Q: What chemical problem does this site pose for a binder?

A: The target, a large polyvalent protein-associated domain-containing protein from Bacteroidales, presents aromatic and aliphatic side chains among lysines, across helices and loops. A binder has to cover greasy surface while accommodating the charged and polar groups beside it. All structures and outcomes here are computed by a model, not measured in experiments.

Q: The target sequence is: MDFKEIPTDCSREAIKIREKIIKDYYAQWISEHPDKKIWNKNLGAYIHIKFLSINETYEKASRRYESTLAVLNLTEVLEKAVKVGECPAKRNTRNQKQFEKLYMMQFGNVKLTVGLQRSNQELVQYCITVPQQQSKVK

The starting 91-residue minibinder is: GAEELERALARVPPEDASAAFTKHLLAARSPGELRVLKRYAERHVPAEDAVDALLFRLFQGGGLNTPEVRRALRRFARAAMRRLRRERRRQ

Here is the predicted structure of the unmutated complex.
């Protein structure tokens, strides 16, 4: 799939364009990976893509150009991210009720969050972002 | 077409049913194809997987759907949700 020029700014218009790019990318990715899973070497397990993955990612990742680019590198992020921590799933969040915990994973500057699904013990991609490099205030 | 899709699905091994369903559902453009996919899902695809694929397709947006196809997809999704609820109650 050829991607249109990706806007880099923070306007509402740019965010909407990046949201569409991400949605179209996941559809293309799923057509190329119909089993909707990628083996992660660090975890020794498959990470699955489900509708929740798109739903949690498109709005957050589209807010920043760098996060959008990270999503467009989905296969490599899923294959190569390394677990760096865990946290409990938020019980009062509708989209997290299905998970018993979240794994925090890292690939370079990309943060990948993966949920452990209660019903089947499958690992599901939750969210992908690139945190903004911060100007440090000391 | 619907006939071509039916033949393609007949060749799919049982372990690949959900993946084949998802692939073809994302590509379907006619109510006839959706009817084939609905029958296939009822026989070969776990309800959870069918619902997930239908949500992907509906989320993909209107550029790929006519009103007729969108209405058919919504009916299919509601039927798949009812099936999923029944399966969960038995567990």
């Amino acid at each position: 799939m050829d991607f249109k020029e990706i806007p880099t700014d923070c306007s509402r218009e740019a965010i909407k364009i990046r949201e569409k790019i991400i949605k179209d990318y996941y559809a293309q990715w799923i057509s190329e990976h119909p089993d909707k899973k990628i083996w992660n070497k660090n975890l020794g397990a498959y990470i699955h893509i489900k509708f929740l993955s798109i739903n949690e990612t498109y709005e957050k990742a589209s807010r920043r150009y760098e996060s959008t680019l990270a999503v467009l590198n989905l296969t490599e992020v899923l294959e190569k991210a390394v677990k760096v921590g865990e946290c409990p799933a938020k019980r009062n969040t509708r989209n997290q009720k299905q998970f018993e915990k979240l794994y925090m994973m890292q690939f370079g500057n990309v943060k990948l969050t993966v949920g452990l699904q209660r019903s089947n013990q499958e690992l599901v991609q939750y969210c992908i972002t690139v945190p903004q490099q911060q100007s440090k205030v000391k | 077409g619907a006939e071509e899709l039916e033949r393609a699905l007949a060749r799919v091994p049982p372990e690949d049913a959900s993946a084949a369903f998802t692939k073809h559902l994302l590509a379907a453009r006619s109510p006839g194809e959706l009817r084939v996919l609905k029958r296939y899902a009822e026989r070969h695809v776990p309800a959870e997987d069918a619902v997930d694929a239908l949500l992907f397709r509906l989320f993909q947006g209107g550029g790929l759907n006519t009103p007729e196809v969108r209405r058919a997809l919504r009916r299919f999704a509601r039927a798949a949700m009812r099936r999923l609820r029944r399966e969960r109650r038995r567990q």

How do they meet?

A: The binder's helix 4 lies against the target's Lys23, Ala27, Ile30, Lys36, Lys50, Phe51, Ile54 and Tyr58. Its helix 2 touches the target's Ile30 and Pro34.

Q: Judge the Q60L variant: does predicted binding drop?

A: No, it climbs. In the binder's helix 4, Gln60 rests against the target's Ala27; leucine keeps that contact and also reaches Lys23. A nonpolar side chain probably suits alanine's methyl group and lysine's hydrocarbon stem better than an amide does. This variant becomes the running best.

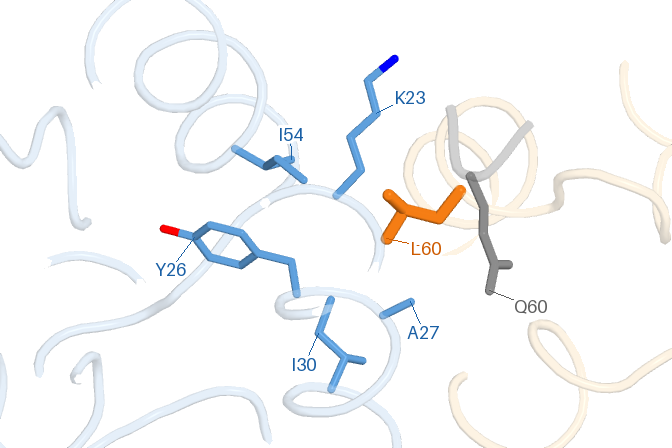
Q60L, with the old side chain in gray, the new one in orange, and target residues including Lys23 and Ala27 in blue. Only one of the repeated predictions is pictured each time, with dashes for its possible hydrogen bonds; the text counts only contacts that most of the models share.

Q: Is the effect of D52Q on predicted affinity positive, negative, or null?

A: Negative. The binder's Asp52, in helix 4, forms a salt bridge with the target's Lys36, leans on Lys50 and hydrogen-bonds to the backbone of Phe51. Glutamine keeps only the backbone bond. Being neutral, it cannot form the salt bridge, which likely accounts for the loss. Asp52 stays.

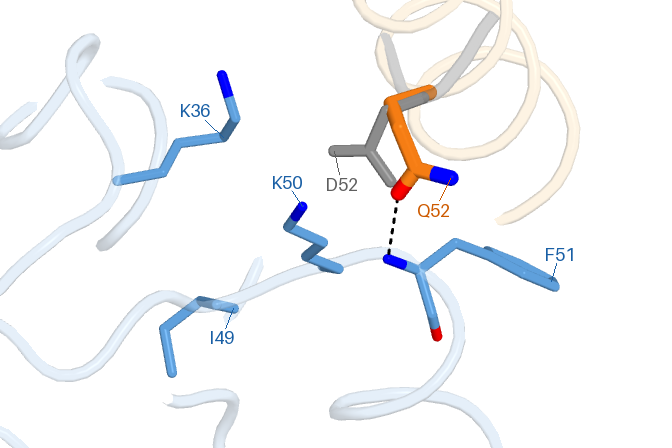
D52Q beside the target's Lys36, Lys50 and Phe51.

Q: Is F59T a predicted upgrade over the running best?

A: No, it's a downgrade. The binder's Phe59, further along helix 4, nestles among the target's Lys23, Phe51, Ile54 and Tyr58. Threonine touches only Phe51, and seems too small to cover the patch that the ring spans.

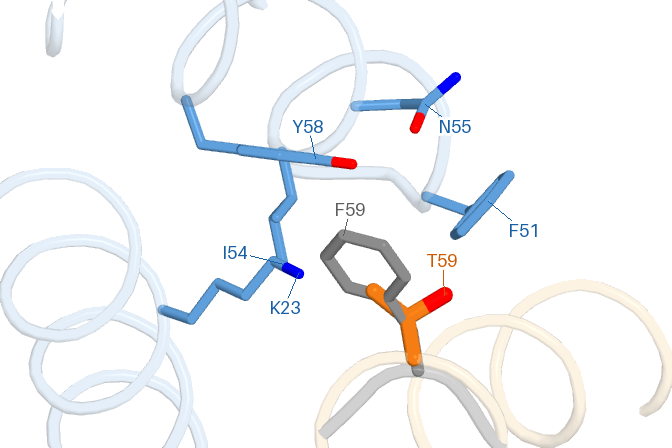
F59T with the target's Lys23, Phe51, Ile54 and Tyr58.

Q: With T22N, would the modelled binder hold the target more firmly?

A: Yes, far more firmly. Thr22, in the binder's helix 2, only grazes the target's Ile30, Pro34 and Lys36. Asparagine hydrogen-bonds to the backbone of Pro34 and lies against Lys36, plausibly securing that loop with its amide.

Helix 4 adjusts too: the binder's Asp52 makes closer contact with Phe51, and its Phe56 trades Lys36 and Lys50 for Tyr26 and Ala27. The running best is now Q60L+T22N.

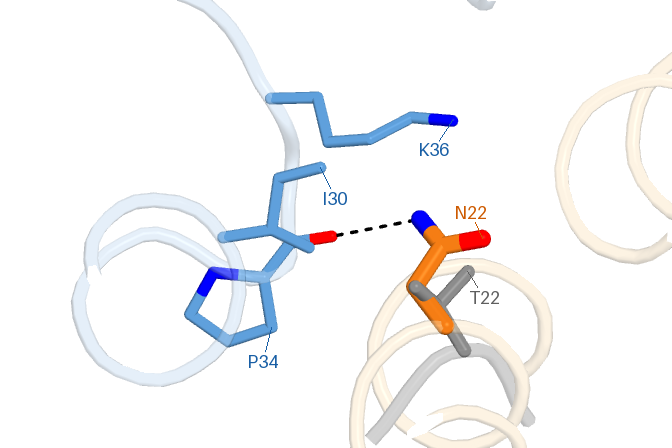
T22N next to the target's Ile30, Pro34 and Lys36.

Q: Would A19I be a gain or a loss for predicted binding?

A: A large loss. The binder's Ala19, in helix 2, sits against the target's Pro34 and Asp35, and so does isoleucine, so the contacts don't explain the result. A bulky, branched side chain may crowd this loop.

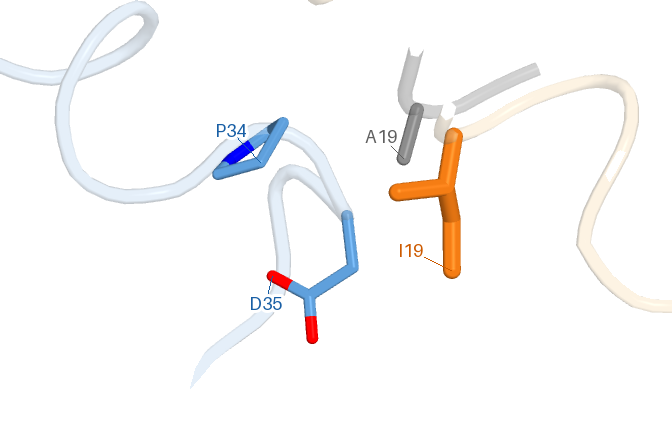
A19I facing the target's Pro34 and Asp35.

Q: Is the F59E variant worth pursuing for binding?

A: No, it is predicted to bind worse. Glutamate still touches the target's Lys23 and Phe51, forms a salt bridge with Lys23 and hydrogen-bonds to Tyr58. However, the ring's nonpolar contact with Ile54 and Tyr58 is gone, and the binder's Phe56 slips from Tyr26 and Ala27 back to Lys36 and Lys50. As with threonine, lost hydrophobic coverage is the likely cost, and the new polar bonds don't repay it.

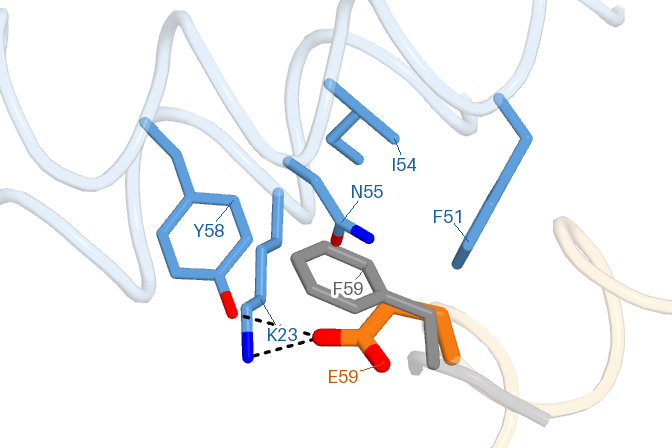
F59E among the target's Lys23, Phe51, Ile54 and Tyr58.

Q: Judge the D52S variant: does predicted binding drop?

A: Yes, it drops steeply. The model cannot place this binder reliably, so serine's contacts are unknown. Its short, neutral side chain presumably cannot replace aspartate's pairing with the target's Lys36 and its bond to the Phe51 backbone.

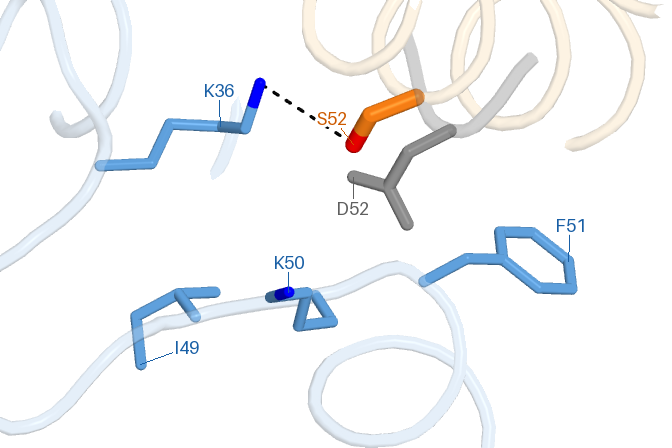
D52S near the target's Lys36, Lys50 and Phe51.

Q: Is the effect of D52L on computed affinity positive, negative, or null?

A: Strongly negative, and the binding arrangement is again uncertain. Leucine branches like aspartate, but its side chain has neither charge nor hydrogen-bonding groups. It would offer little to the target's Lys36 ammonium group or the Phe51 backbone.

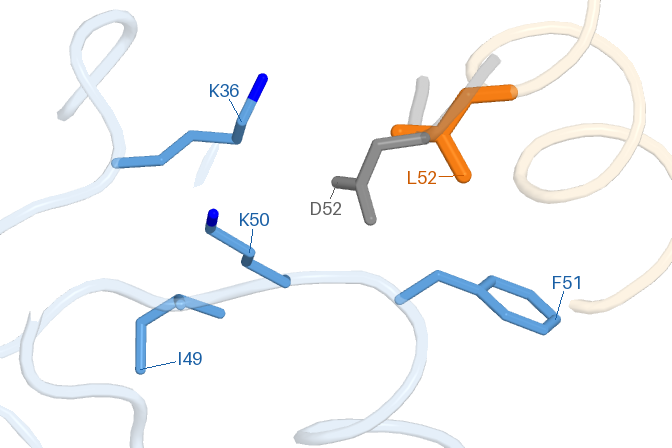
D52L shown with the target's Lys36, Lys50 and Phe51.

Q: Is D52N an upgrade over the running best in the predictions?

A: No, it's a major downgrade, with no trustworthy structure of the complex. This comparison is telling because asparagine nearly matches aspartate in size and shape and can still form hydrogen bonds. That points to the negative charge, facing the target's Lys36, as the feature that matters.

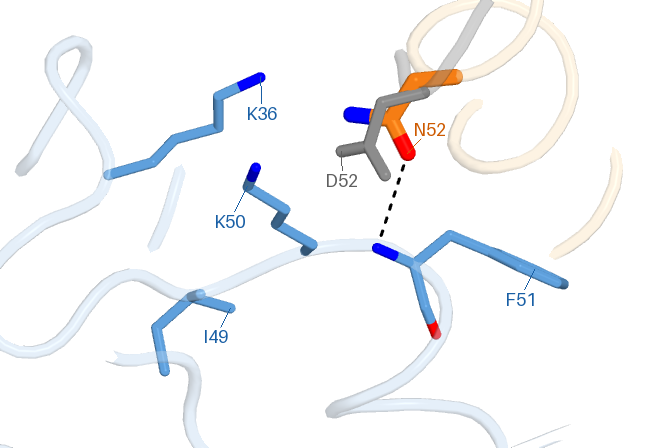
D52N alongside the target's Lys36, Lys50 and Phe51.

Q: With L60H, would the binder be expected to hold on more firmly?

A: No, much less firmly. In the running best, the binder's Leu60 rests on the target's Ala27. Histidine instead touches Lys23, Phe51 and Ile54, while the binder's Phe59 loses Lys23 and Ile54. The polar ring appears to compete for its neighbor's patch, so reaching more of the target brings no benefit.

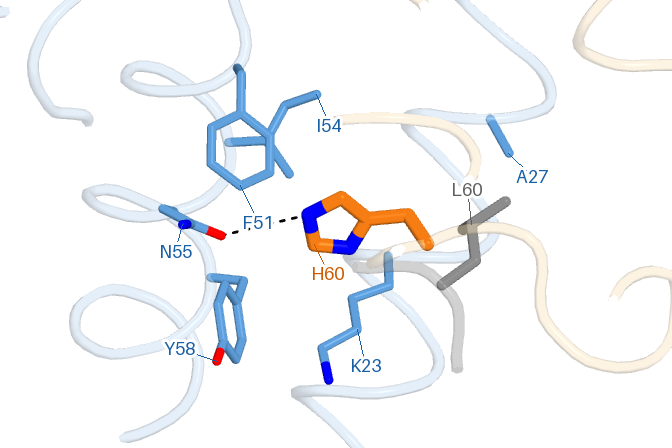
L60H with the target's Lys23, Ala27, Phe51 and Ile54.

Q: Would E48D be a predicted gain or loss for binding?

A: Neither one. Glu48, in the binder's helix 4, just brushes the target's Gln117, Ser119 and Asn120. The shorter aspartate keeps the charge but makes no lasting contact, suggesting that those light touches contribute little. Glu48 stays.

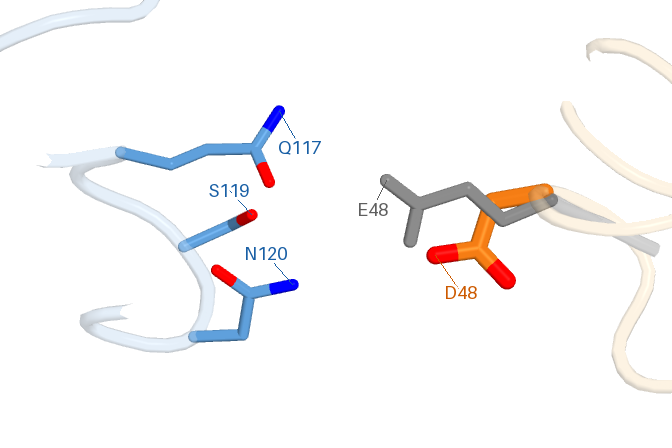
E48D near the target's Gln117, Ser119 and Asn120.

Q: Is the E48L variant worth pursuing for binding?

A: No, its predicted binding is worse. Leucine makes no lasting contact either, and the binder's Phe56 moves from the target's Tyr26 and Ala27 to Lys36 and Lys50. Since aspartate is tolerated without touching the target, the acidic character may be what helps near this lysine-rich surface.

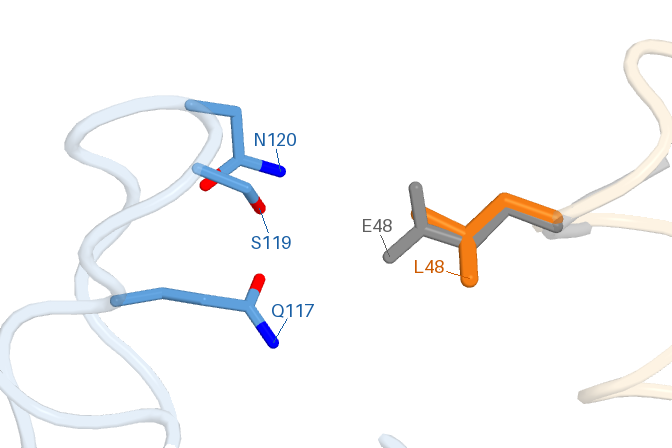
E48L near the target's Gln117, Ser119 and Asn120.

Q: Judge the D52P variant: does computed binding drop?

A: Yes, it drops sharply, and the model settles on no dependable placement. Like the other replacements for Asp52, proline removes the charge that pairs with the target's Lys36. It also lacks a backbone amide hydrogen and may distort helix 4.

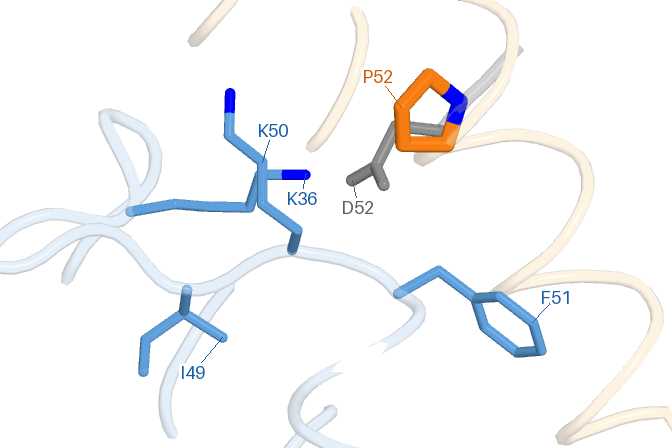
D52P, with the variant laid onto the earlier design's pose, beside the target's Lys36, Lys50 and Phe51.

Q: Is the effect of G63E on predicted affinity positive, negative, or null?

A: Null. Position 63 is in a binder loop, where neither glycine nor glutamate keeps any contact with the target. The added charge has no evident partner, and the edit is not carried forward.

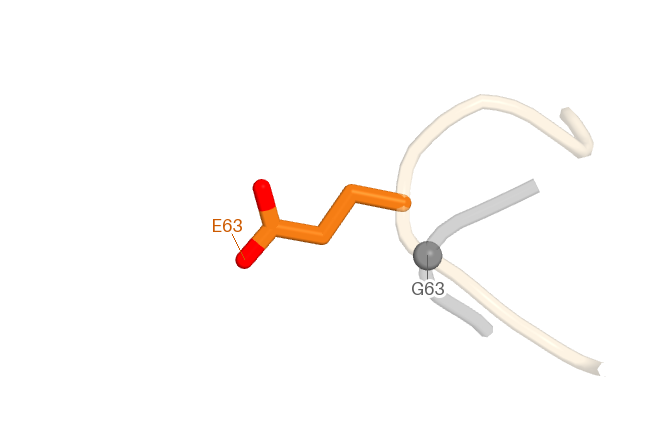
G63E, with no target residue close enough to be drawn.

Q: Is F59K a modelled upgrade over the running best?

A: No, it's a downgrade. Lysine touches the target's Phe51 and hydrogen-bonds to Asn55 and Tyr58, but gives up the ring's snug contact with Lys23, Ile54 and Tyr58. The binder's Leu60 picks up Tyr26 and Ile54, while its Phe56 leaves Tyr26 and Ala27 and gains Lys50. With threonine and both charges faring worse, this position seems to need a broad hydrophobic face.

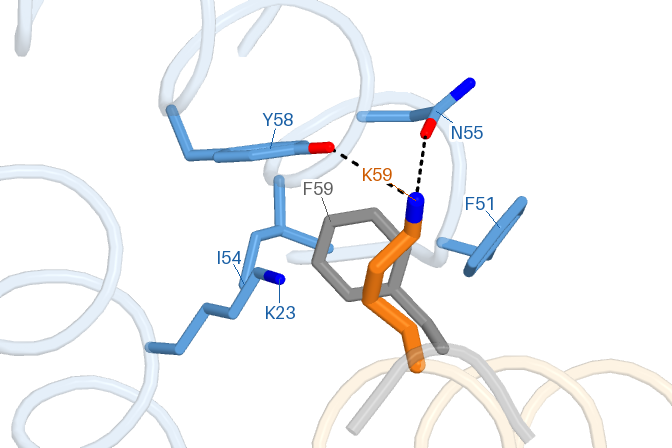
F59K among the target's Phe51, Ile54, Asn55 and Tyr58.

Q: With F56Q, would the predicted hold on the target be firmer?

A: Yes, firmer. The binder's Phe56, in helix 4, contacts the target's Tyr26, Ala27, Ile30, Phe51 and Ile54. Glutamine keeps Phe51 and Ile54, lies along Lys36 and hydrogen-bonds to it. Meanwhile the binder's Leu60 gains Tyr26 and Ile54.

Position 56 lies between hydrophobic surface and a lysine, so an amide on a short hydrocarbon stem may serve both, with leucine covering some of what the ring vacates. The running best becomes Q60L+T22N+F56Q.

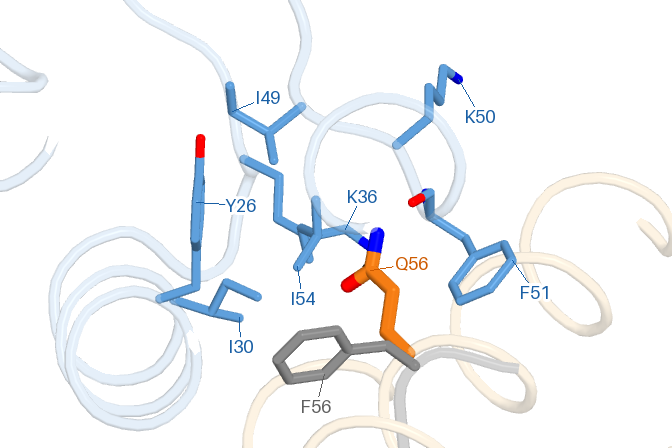
F56Q with the target's Tyr26, Ile30, Lys36, Phe51 and Ile54.

Q: Would E48Y be a gain or a loss for computed binding?

A: A loss. Glutamate only skims the target's Gln117 and Ser119. Tyrosine reaches Lys50, but the binder's Asp52 loses its close fit against Phe51. As with leucine, removing the acid may cost something, and here the ring may also disturb Asp52.

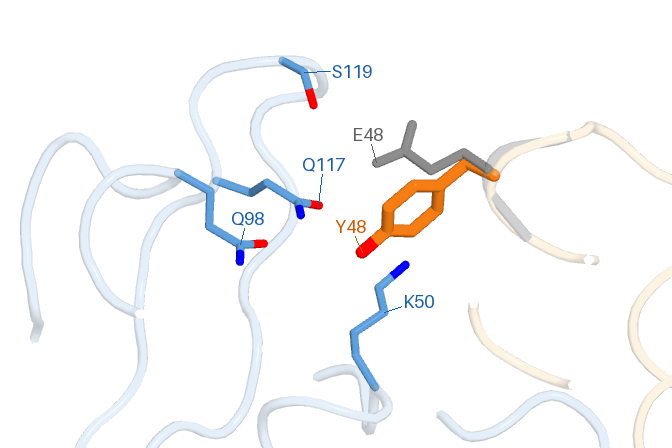
E48Y beside the target's Lys50, Gln117 and Ser119.

Q: Is the A53I variant worth pursuing for binding?

A: No, it is predicted to bind worse. At this spot in the binder's helix 4, alanine and isoleucine alike hardly reach the target's Lys36. The changes lie elsewhere: the binder's Asn22 loses contact with Lys36, and its Asp52 and Gln56 ease away from Phe51. New contacts from the binder's Leu26 to Ser31, Glu48 to Ser119 and Gln56 to Ile30 don't compensate. The extra bulk may nudge the binder out of its preferred seating.

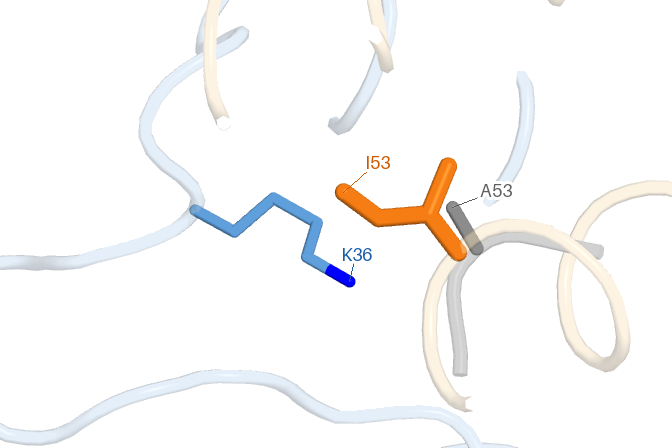
A53I next to the target's Lys36.

Q: Which design is best overall?

A: The one carrying Q60L+T22N+F56Q. It is predicted to bind far better than the starting design, and its interface is modelled with confidence.

Its sequence is: GAEELERALARVPPEDASAAFNKHLLAARSPGELRVLKRYAERHVPAEDAVDALLQRLFLGGGLNTPEVRRALRRFARAAMRRLRRERRRQ

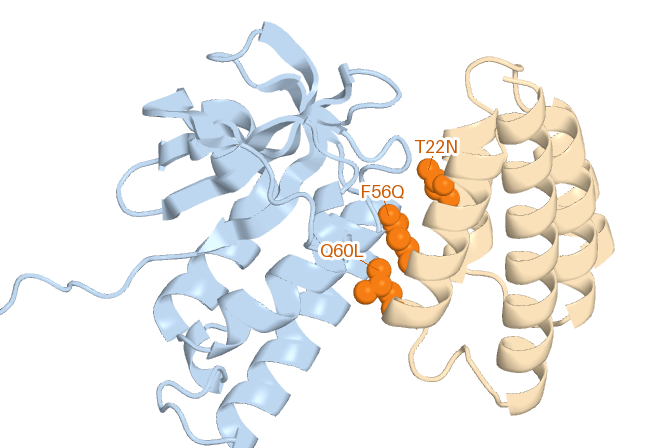
The whole final complex, with the target in pale blue, the binder in pale orange and the side chains changed by Q60L+T22N+F56Q as orange spheres.

Q: What does this target want from a binder?

A: The predictions favor a polar cluster around the target's Lys36, next to a well-covered hydrophobic patch. On the binder, the cluster needs Asp52 for its salt bridge to Lys36 and its bond to the Phe51 backbone. It benefits from amides at Asn22, bonding to the Pro34 backbone, and Gln56, bonding to Lys36.

For the patch, they favor the binder's aromatic Phe59 against the target's Lys23, Phe51, Ile54 and Tyr58, and its aliphatic Leu60 against Lys23, Tyr26, Ala27 and Ile54. The binder's Leu26 and Leu55 also cover the target's Ile30 and Phe51, respectively, though no variant tests them.

They favor keeping binder positions 19 and 53 small and position 48 acidic. They disfavor neutral residues at 52, small or charged ones at 59, and histidine at 60. A new hydrogen bond appears to help where it complements the hydrophobic contacts, but not where it replaces the ring at position 59.